User: The target is a GIY-YIG nuclease family protein from Bacteroidota: MKTKKELKDQYKQMEFPMGVFQVKCTVNEKVLVDNSVDIESKWNRHRMELKFGNHKNKDLQSDWNNYGEDKFVVETLSVLKKSEEENVNYNKELKALQNLIIEERKIENTY

The starting binder is a nanobody: QVQLQESGGGLVQPGGSLRLSCAASGTLLSLLRVGWYRQAPGKERELVASIDLGGSINYAESVEGRFTISRDNVKNTLYLQMNSLKPEDTAMYYCRDFFRGSWGQGTQVTVSS

The predicted pose of the binder on its target:
Amino acid sequence: MKTKKELKDQYKQMEFPMGVFQVKCTVNEKVLVDNSVDIESKWNRHRMELKFGNHKNKDLQSDWNNYGEDKFVVETLSVLKKSEEENVNYNKELKALQNLIIEERKIENTY
Amino acid sequence: QVQLQESGGGLVQPGGSLRLSCAASGTLLSLLRVGWYRQAPGKERELVASIDLGGSINYAESVEGRFTISRDNVKNTLYLQMNSLKPEDTAMYYCRDFFRGSWGQGTQVTVSS
Repeated sequence: MKTKKELKDQYKQMEFPMGVFQVKCTVNEKVLVDNSVDIESKWNRHRMELKFGNHKNKDLQSDWNNYGEDKFVVETLSVLKKSEEENVNYNKELKALQNLIIEERKIENTY
Repeated sequence: QVQLQESGGGLVQPGGSLRLSCAASGTLLSLLRVGWYRQAPGKERELVASIDLGGSINYAESVEGRFTISRDNVKNTLYLQMNSLKPEDTAMYYCRDFFRGSWGQGTQVTVSS
């Protein structure tokens, strides 16, 4: 039986899934496909970079400035659950999954 | 829901060969990190061979050079070609999605003289 702290920590991790996601502009349907072990945290980082005008993707930054934050949504494309195995390189697996999802879904309208 | 179904087990003499199949449904096999596991009586399950999401293939040291994992994306099927079989390869063999899978019923391989 897990302690209350262990259950609470496990619950917090379940609220922030890992996987492949996209930031989509609803005006032109362009997407930035990305991955993270913590999707919510990575989206918050993108959003802050866009708000401060220092996002590395200049096309995304330009559309963000022109259309505004309310025209952008985050969509999860695939979730990756933690493995029972130790020493899994999740960043490597997430990058591979991202490339596979882009190919399988024929995602072409990208930033 | 992803489903993986093992088949192809059987009784074979030492030195023989056998090919196991794992038919996938509910998703494209290419989007899974899939592998073959085995469990001998009284032992824990062990990874035998796998293909990671990047396409890299890994083998347990005990089967390297004798077993070959492969997949057929048209048939959506994973294979394990087992050559030069030894009595210690006797086990129940399972096909499994590394990240999301539960264990199926498996397919029995028995190597006996």

Where do they meet?

Model: The site spans the target's helical stretch from Tyr90 to Glu104, a strand from Ser78 to Leu80, and the loop between them. Nanobody numbering is sequential. All structures and binding effects here come from computation, not experiment.

User: The first step is F99W. The binder's Phe99, in CDR3, nestles among the target's Leu80, Ser83, Val88, Tyr90 and Glu93. What happens?

Model: The variant is predicted to bind more weakly, with no reliable placement. Tryptophan may be too bulky for this pocket.

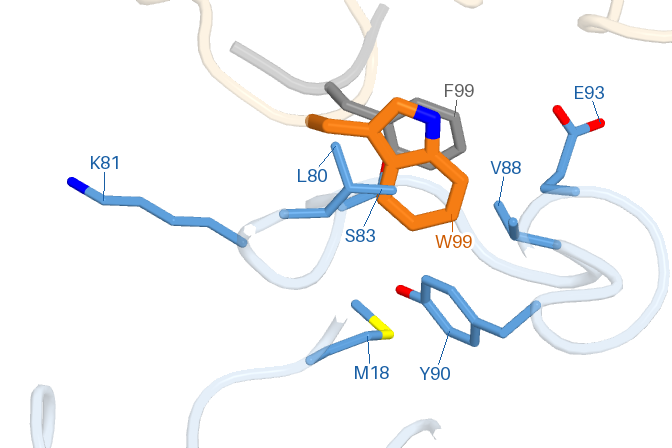
F99W beside the target's Leu80, Val88 and Tyr90, with the old side chain gray, the new orange and target residues blue. Here and below, any dashes link polar atoms that lie close in one sampled model; the description keeps to bonds found in a majority of the models.

User: What about L28Q/G54S/F99L? Besides Phe99, this replaces Leu28, against the target's Glu104, and Gly54, grazing its Ala96.

Model: Predicted binding is weaker and the pose uncertain, so no single change can be blamed.

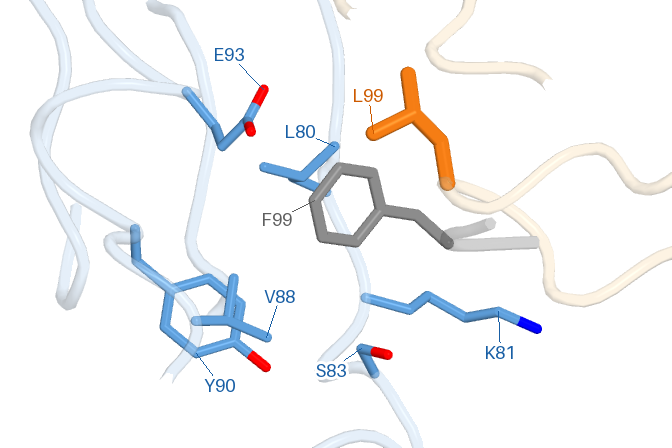
F99L, overlaid on the earlier pose, near the target's Leu80 and Tyr90.

User: And S30Y/R33Y/D52R? Ser30 brushes the target's Leu100, while Arg33 and Asp52 form salt bridges to its Glu93 and Lys92, respectively.

Model: This is predicted to bind more weakly, without a dependable pose. Giving up both charge pairs is a plausible cause.

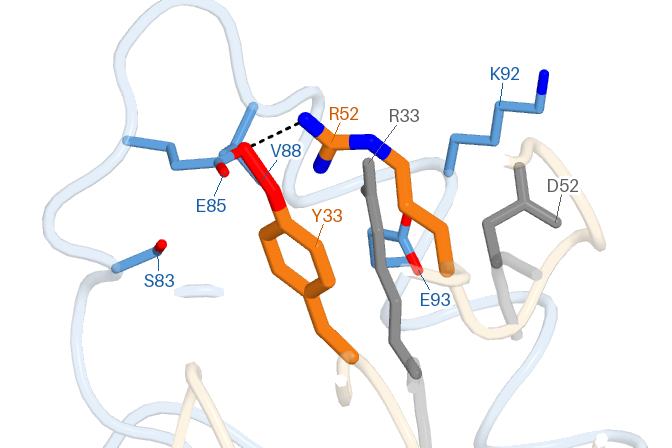
D52R and R33Y near the target's Lys92 and Glu93.

User: What does D52E do? Asp52 pairs with the target's Lys92 but also sits near its negative Glu93.

Model: It is predicted to bind more tightly and becomes the running best. Glu52 stays near Glu93 without the salt bridge, and the binder's Leu31 gains the target's Ile101. Hydrogen bonds to the target's Glu93 and Ser78 also disappear, so the contacts don't explain the gain.

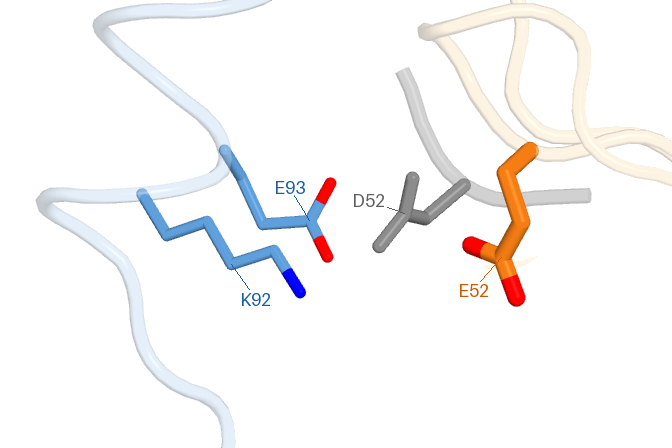
D52E beside the target's Lys92 and Glu93.

User: How does F99L fare alone, in the pocket by the target's Leu80 and Tyr90?

Model: Predicted binding is far weaker, with no trustworthy pose. Leucine is hydrophobic too, but probably cannot fill the space as a flat ring does.

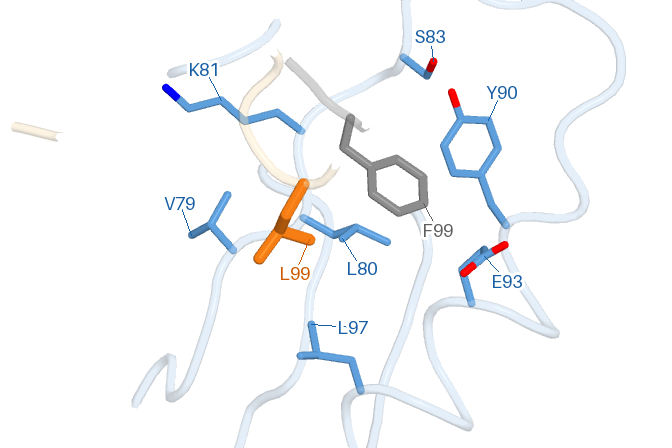
F99L, overlaid on the earlier pose, near the target's Leu80, Tyr90 and Leu97.

User: Next is L31T, in CDR1. Leu31 rests on the target's Leu100 and Ile101.

Model: The variant is predicted to bind far more weakly and cannot be placed reliably. Shorter, more polar threonine likely covers that hydrophobic patch poorly.

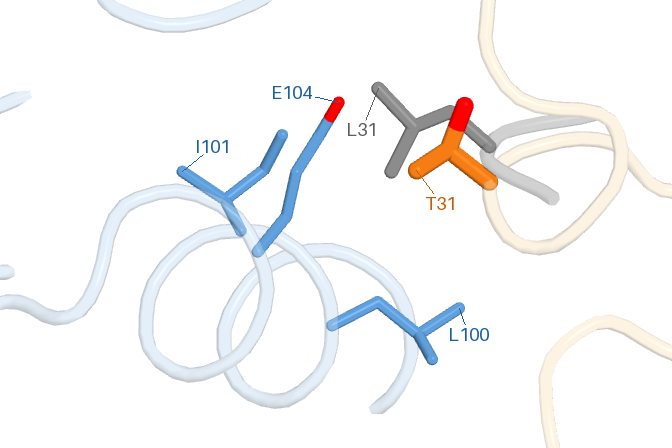
L31T near the target's Leu100, Ile101 and Glu104.

User: And S30R, where serine only skims the target's Leu100?

Model: Tighter binding is predicted, and the change is kept. Arg30 forms salt bridges with the target's Glu103 and Glu104, suggesting that a long, positive side chain suits this acidic end of the helix.

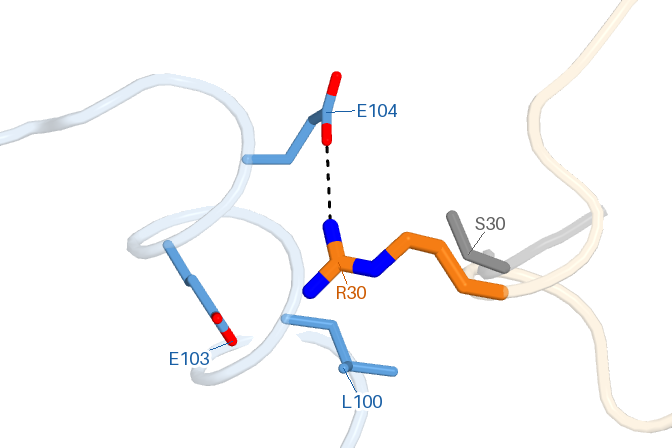
S30R with the target's Leu100, Glu103 and Glu104.

User: What about F99T, replacing the ring among the target's Leu80, Val88 and Tyr90?

Model: It is predicted to bind far more weakly, and its position is unclear. Threonine would probably leave much of the pocket empty.

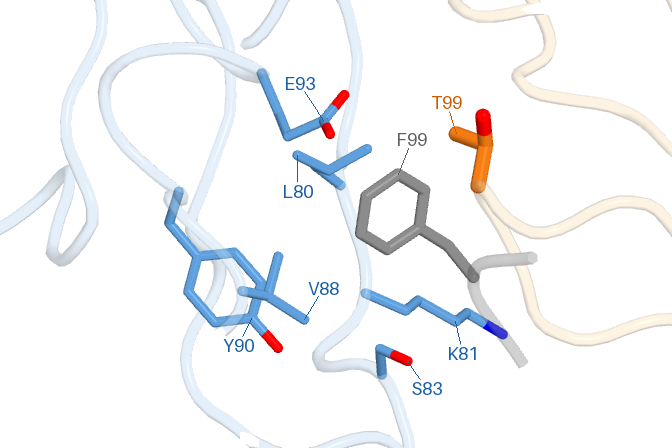
F99T, overlaid on the earlier pose, near the target's Leu80, Val88 and Tyr90.

User: Then R33F/F99M/R100D? Arg33 pairs with the target's Glu93, Phe99 fills its pocket, and Arg100 now leans on its Lys81.

Model: Predicted binding is far weaker, with no credible pose. Losing the ring or the salt bridge could be responsible, but this step cannot separate the changes.

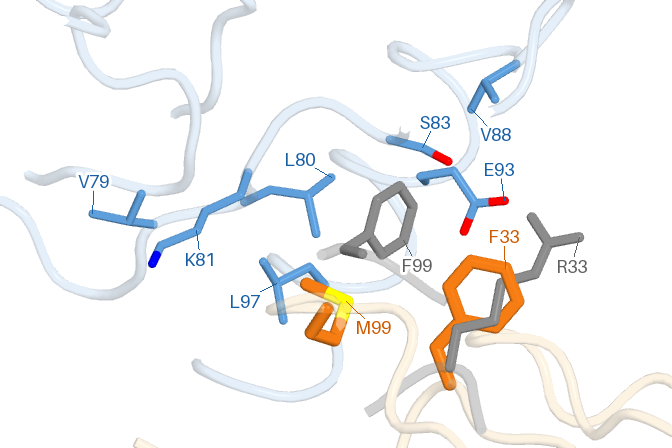
F99M and R33F, overlaid on the earlier pose, near the target's Leu80 and Glu93.

User: And R33K/E52L/F98L? Arg33 and Glu52 flank the target's Glu93, and Phe98 lies along its Ser83, Glu85 and Val88.

Model: This combination is predicted to bind far more weakly. Its placement is too uncertain for contacts to say why.

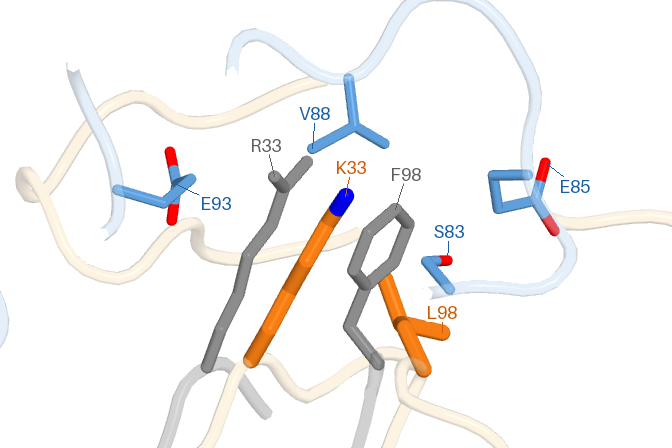
F98L and R33K near the target's Ser83, Glu85 and Glu93.

User: What does F98Q do against those same target residues, Ser83, Glu85 and Val88?

Model: It is predicted to bind more tightly and joins the running best. Gln98 makes a backbone hydrogen bond with Ser83 and touches Glu85, which also gains a hydrogen bond from the binder's framework Tyr37. This largely polar loop may prefer a polar neighbor.

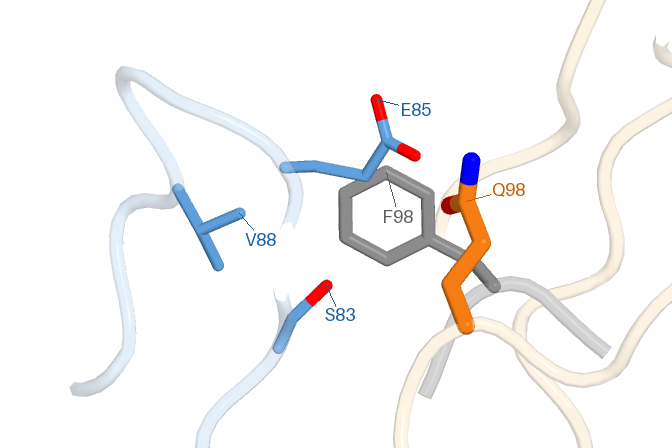
F98Q beside the target's Ser83, Glu85 and Val88.

User: Next is L53I, in CDR2. Leu53 contacts the target's Glu93, Leu97 and Leu100, with a backbone hydrogen bond to Glu93.

Model: Predicted binding is about the same, so Leu53 stays. Isoleucine keeps the hydrogen bond and sits against the target's Ala96 and Leu97, apparently an even trade.

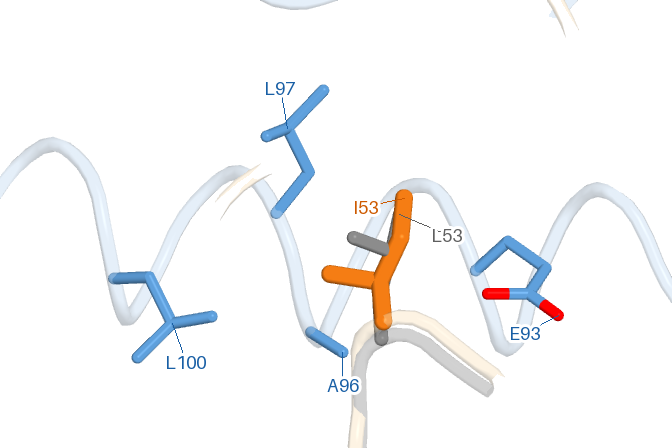
L53I near the target's Glu93, Ala96, Leu97 and Leu100.

User: And E52S? In the running best, Glu52 now pairs with the target's Lys92 and presses against its Glu93.

Model: Predicted binding hardly moves, and Glu52 stays. Serine only grazes Glu93, so losing an attraction and a repulsion together may cancel out.

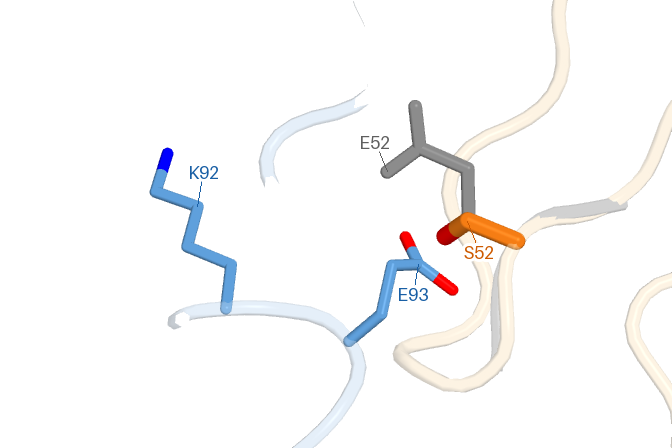
E52S beside the target's Lys92 and Glu93.

User: What about L28S/R33Y/G54T? Leu28 touches the target's Glu104, Arg33 pairs with its Glu93, and Gly54 skims its Ala96.

Model: The prediction is far weaker binding. Ser28 hydrogen bonds to Glu104 and Thr54 meets the target's Lys92, but Tyr33 lies against Glu93 without a salt bridge, and Glu52 loses its own to Lys92. Those lost charge pairs may outweigh the new contacts.

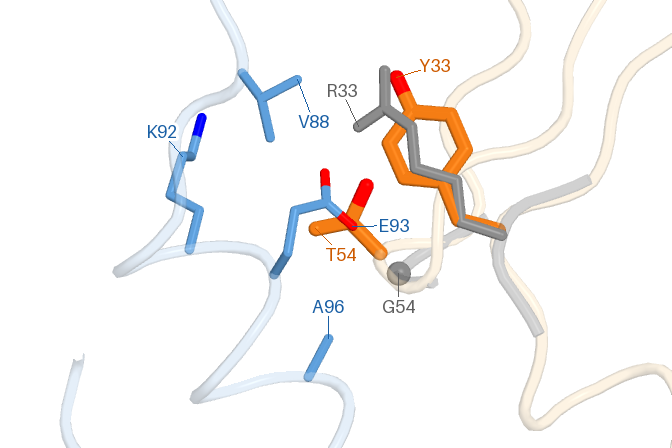
R33Y and G54T near the target's Lys92, Glu93 and Ala96.

User: And R33E, at the salt bridge to the target's Glu93?

Model: It is predicted to bind far more weakly, with no settled pose. Two negative side chains would face each other and presumably repel.

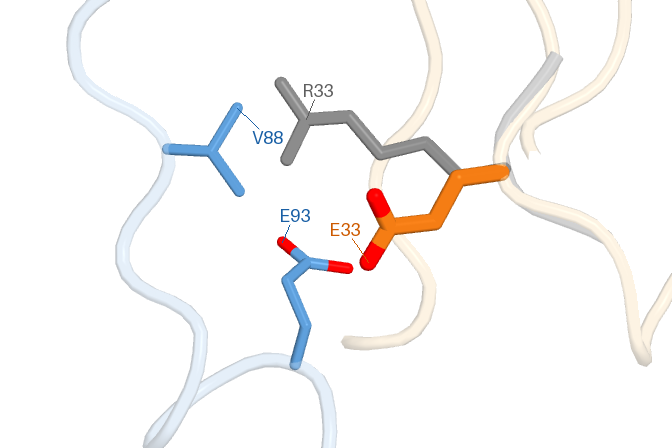
R33E, overlaid on the earlier pose, near the target's Val88 and Glu93.

User: How about L28S/L53I/G54T? The old residues meet the target's helix at Glu104, around Leu97, and lightly at Ala96, respectively.

Model: This is predicted to bind more tightly, and all three changes are kept. Ser28 just brushes the target's Glu104, Ile53 meets its Ala96 and Leu97, and Thr54 rests on its Lys92, which loses Glu52's salt bridge. Phe99 gains a backbone-to-backbone hydrogen bond with the target's Lys81. No single change earns the credit, though the comparison implicates R33Y in the earlier L28S/R33Y/G54T loss.

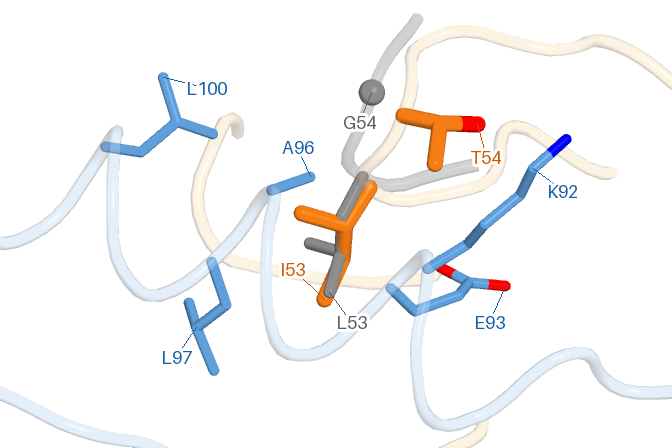
L53I and G54T near the target's Lys92, Ala96 and Leu97.

User: What does R33K do alone to the pairing with the target's Glu93?

Model: Predicted binding is far weaker, and the pose unreliable. Charge alone seems insufficient; arginine's reach and forked hydrogen-bonding tip probably matter.

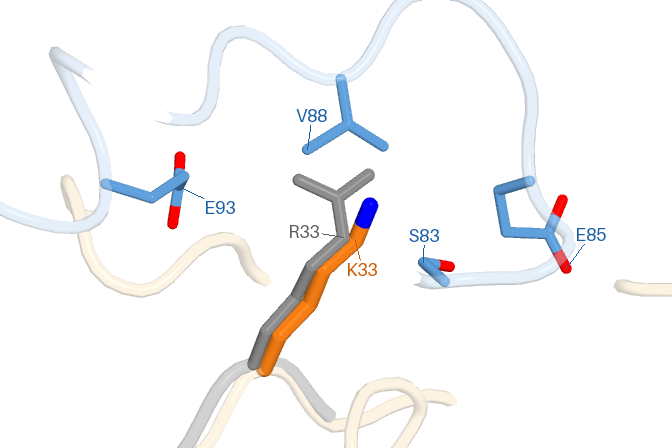
R33K near the target's Val88 and Glu93.

User: Which design is best overall?

Model: The one carrying L28S/S30R/D52E/L53I/G54T/F98Q, which has a confidently modelled interface and is predicted to bind far more tightly than the start: QVQLQESGGGLVQPGGSLRLSCAASGTSLRLLRVGWYRQAPGKERELVASIEITGSINYAESVEGRFTISRDNVKNTLYLQMNSLKPEDTAMYYCRDQFRGSWGQGTQVTVSS

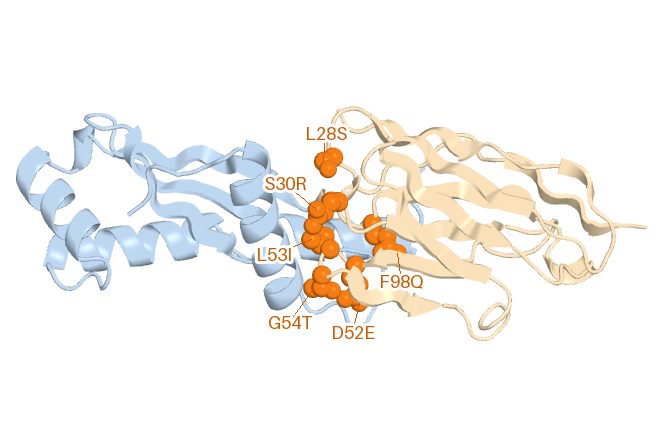
The final complex, with the target pale blue, the binder pale orange and changed side chains as orange spheres.

User: What does this target want from a binder?

Model: The predictions favor Phe99 in the pocket by the target's Leu80, Val88 and Tyr90, Arg33 paired with its Glu93, and hydrophobic Leu31 on its Leu97 and Leu100. The binder's Arg96 also pairs with the target's Glu84, though it goes untested.

Around that core, they favor polar Gln98 at the target's loop, leucine or isoleucine at binder position 53, and Arg30, although its salt bridges are not among the final contacts. Binder position 52 accepts glutamate or serine, so pairing with the target's Lys92 seems optional.

They argue against a larger ring or a nonaromatic side chain at binder position 99, a small polar residue at 31, and replacing Arg33, even with lysine.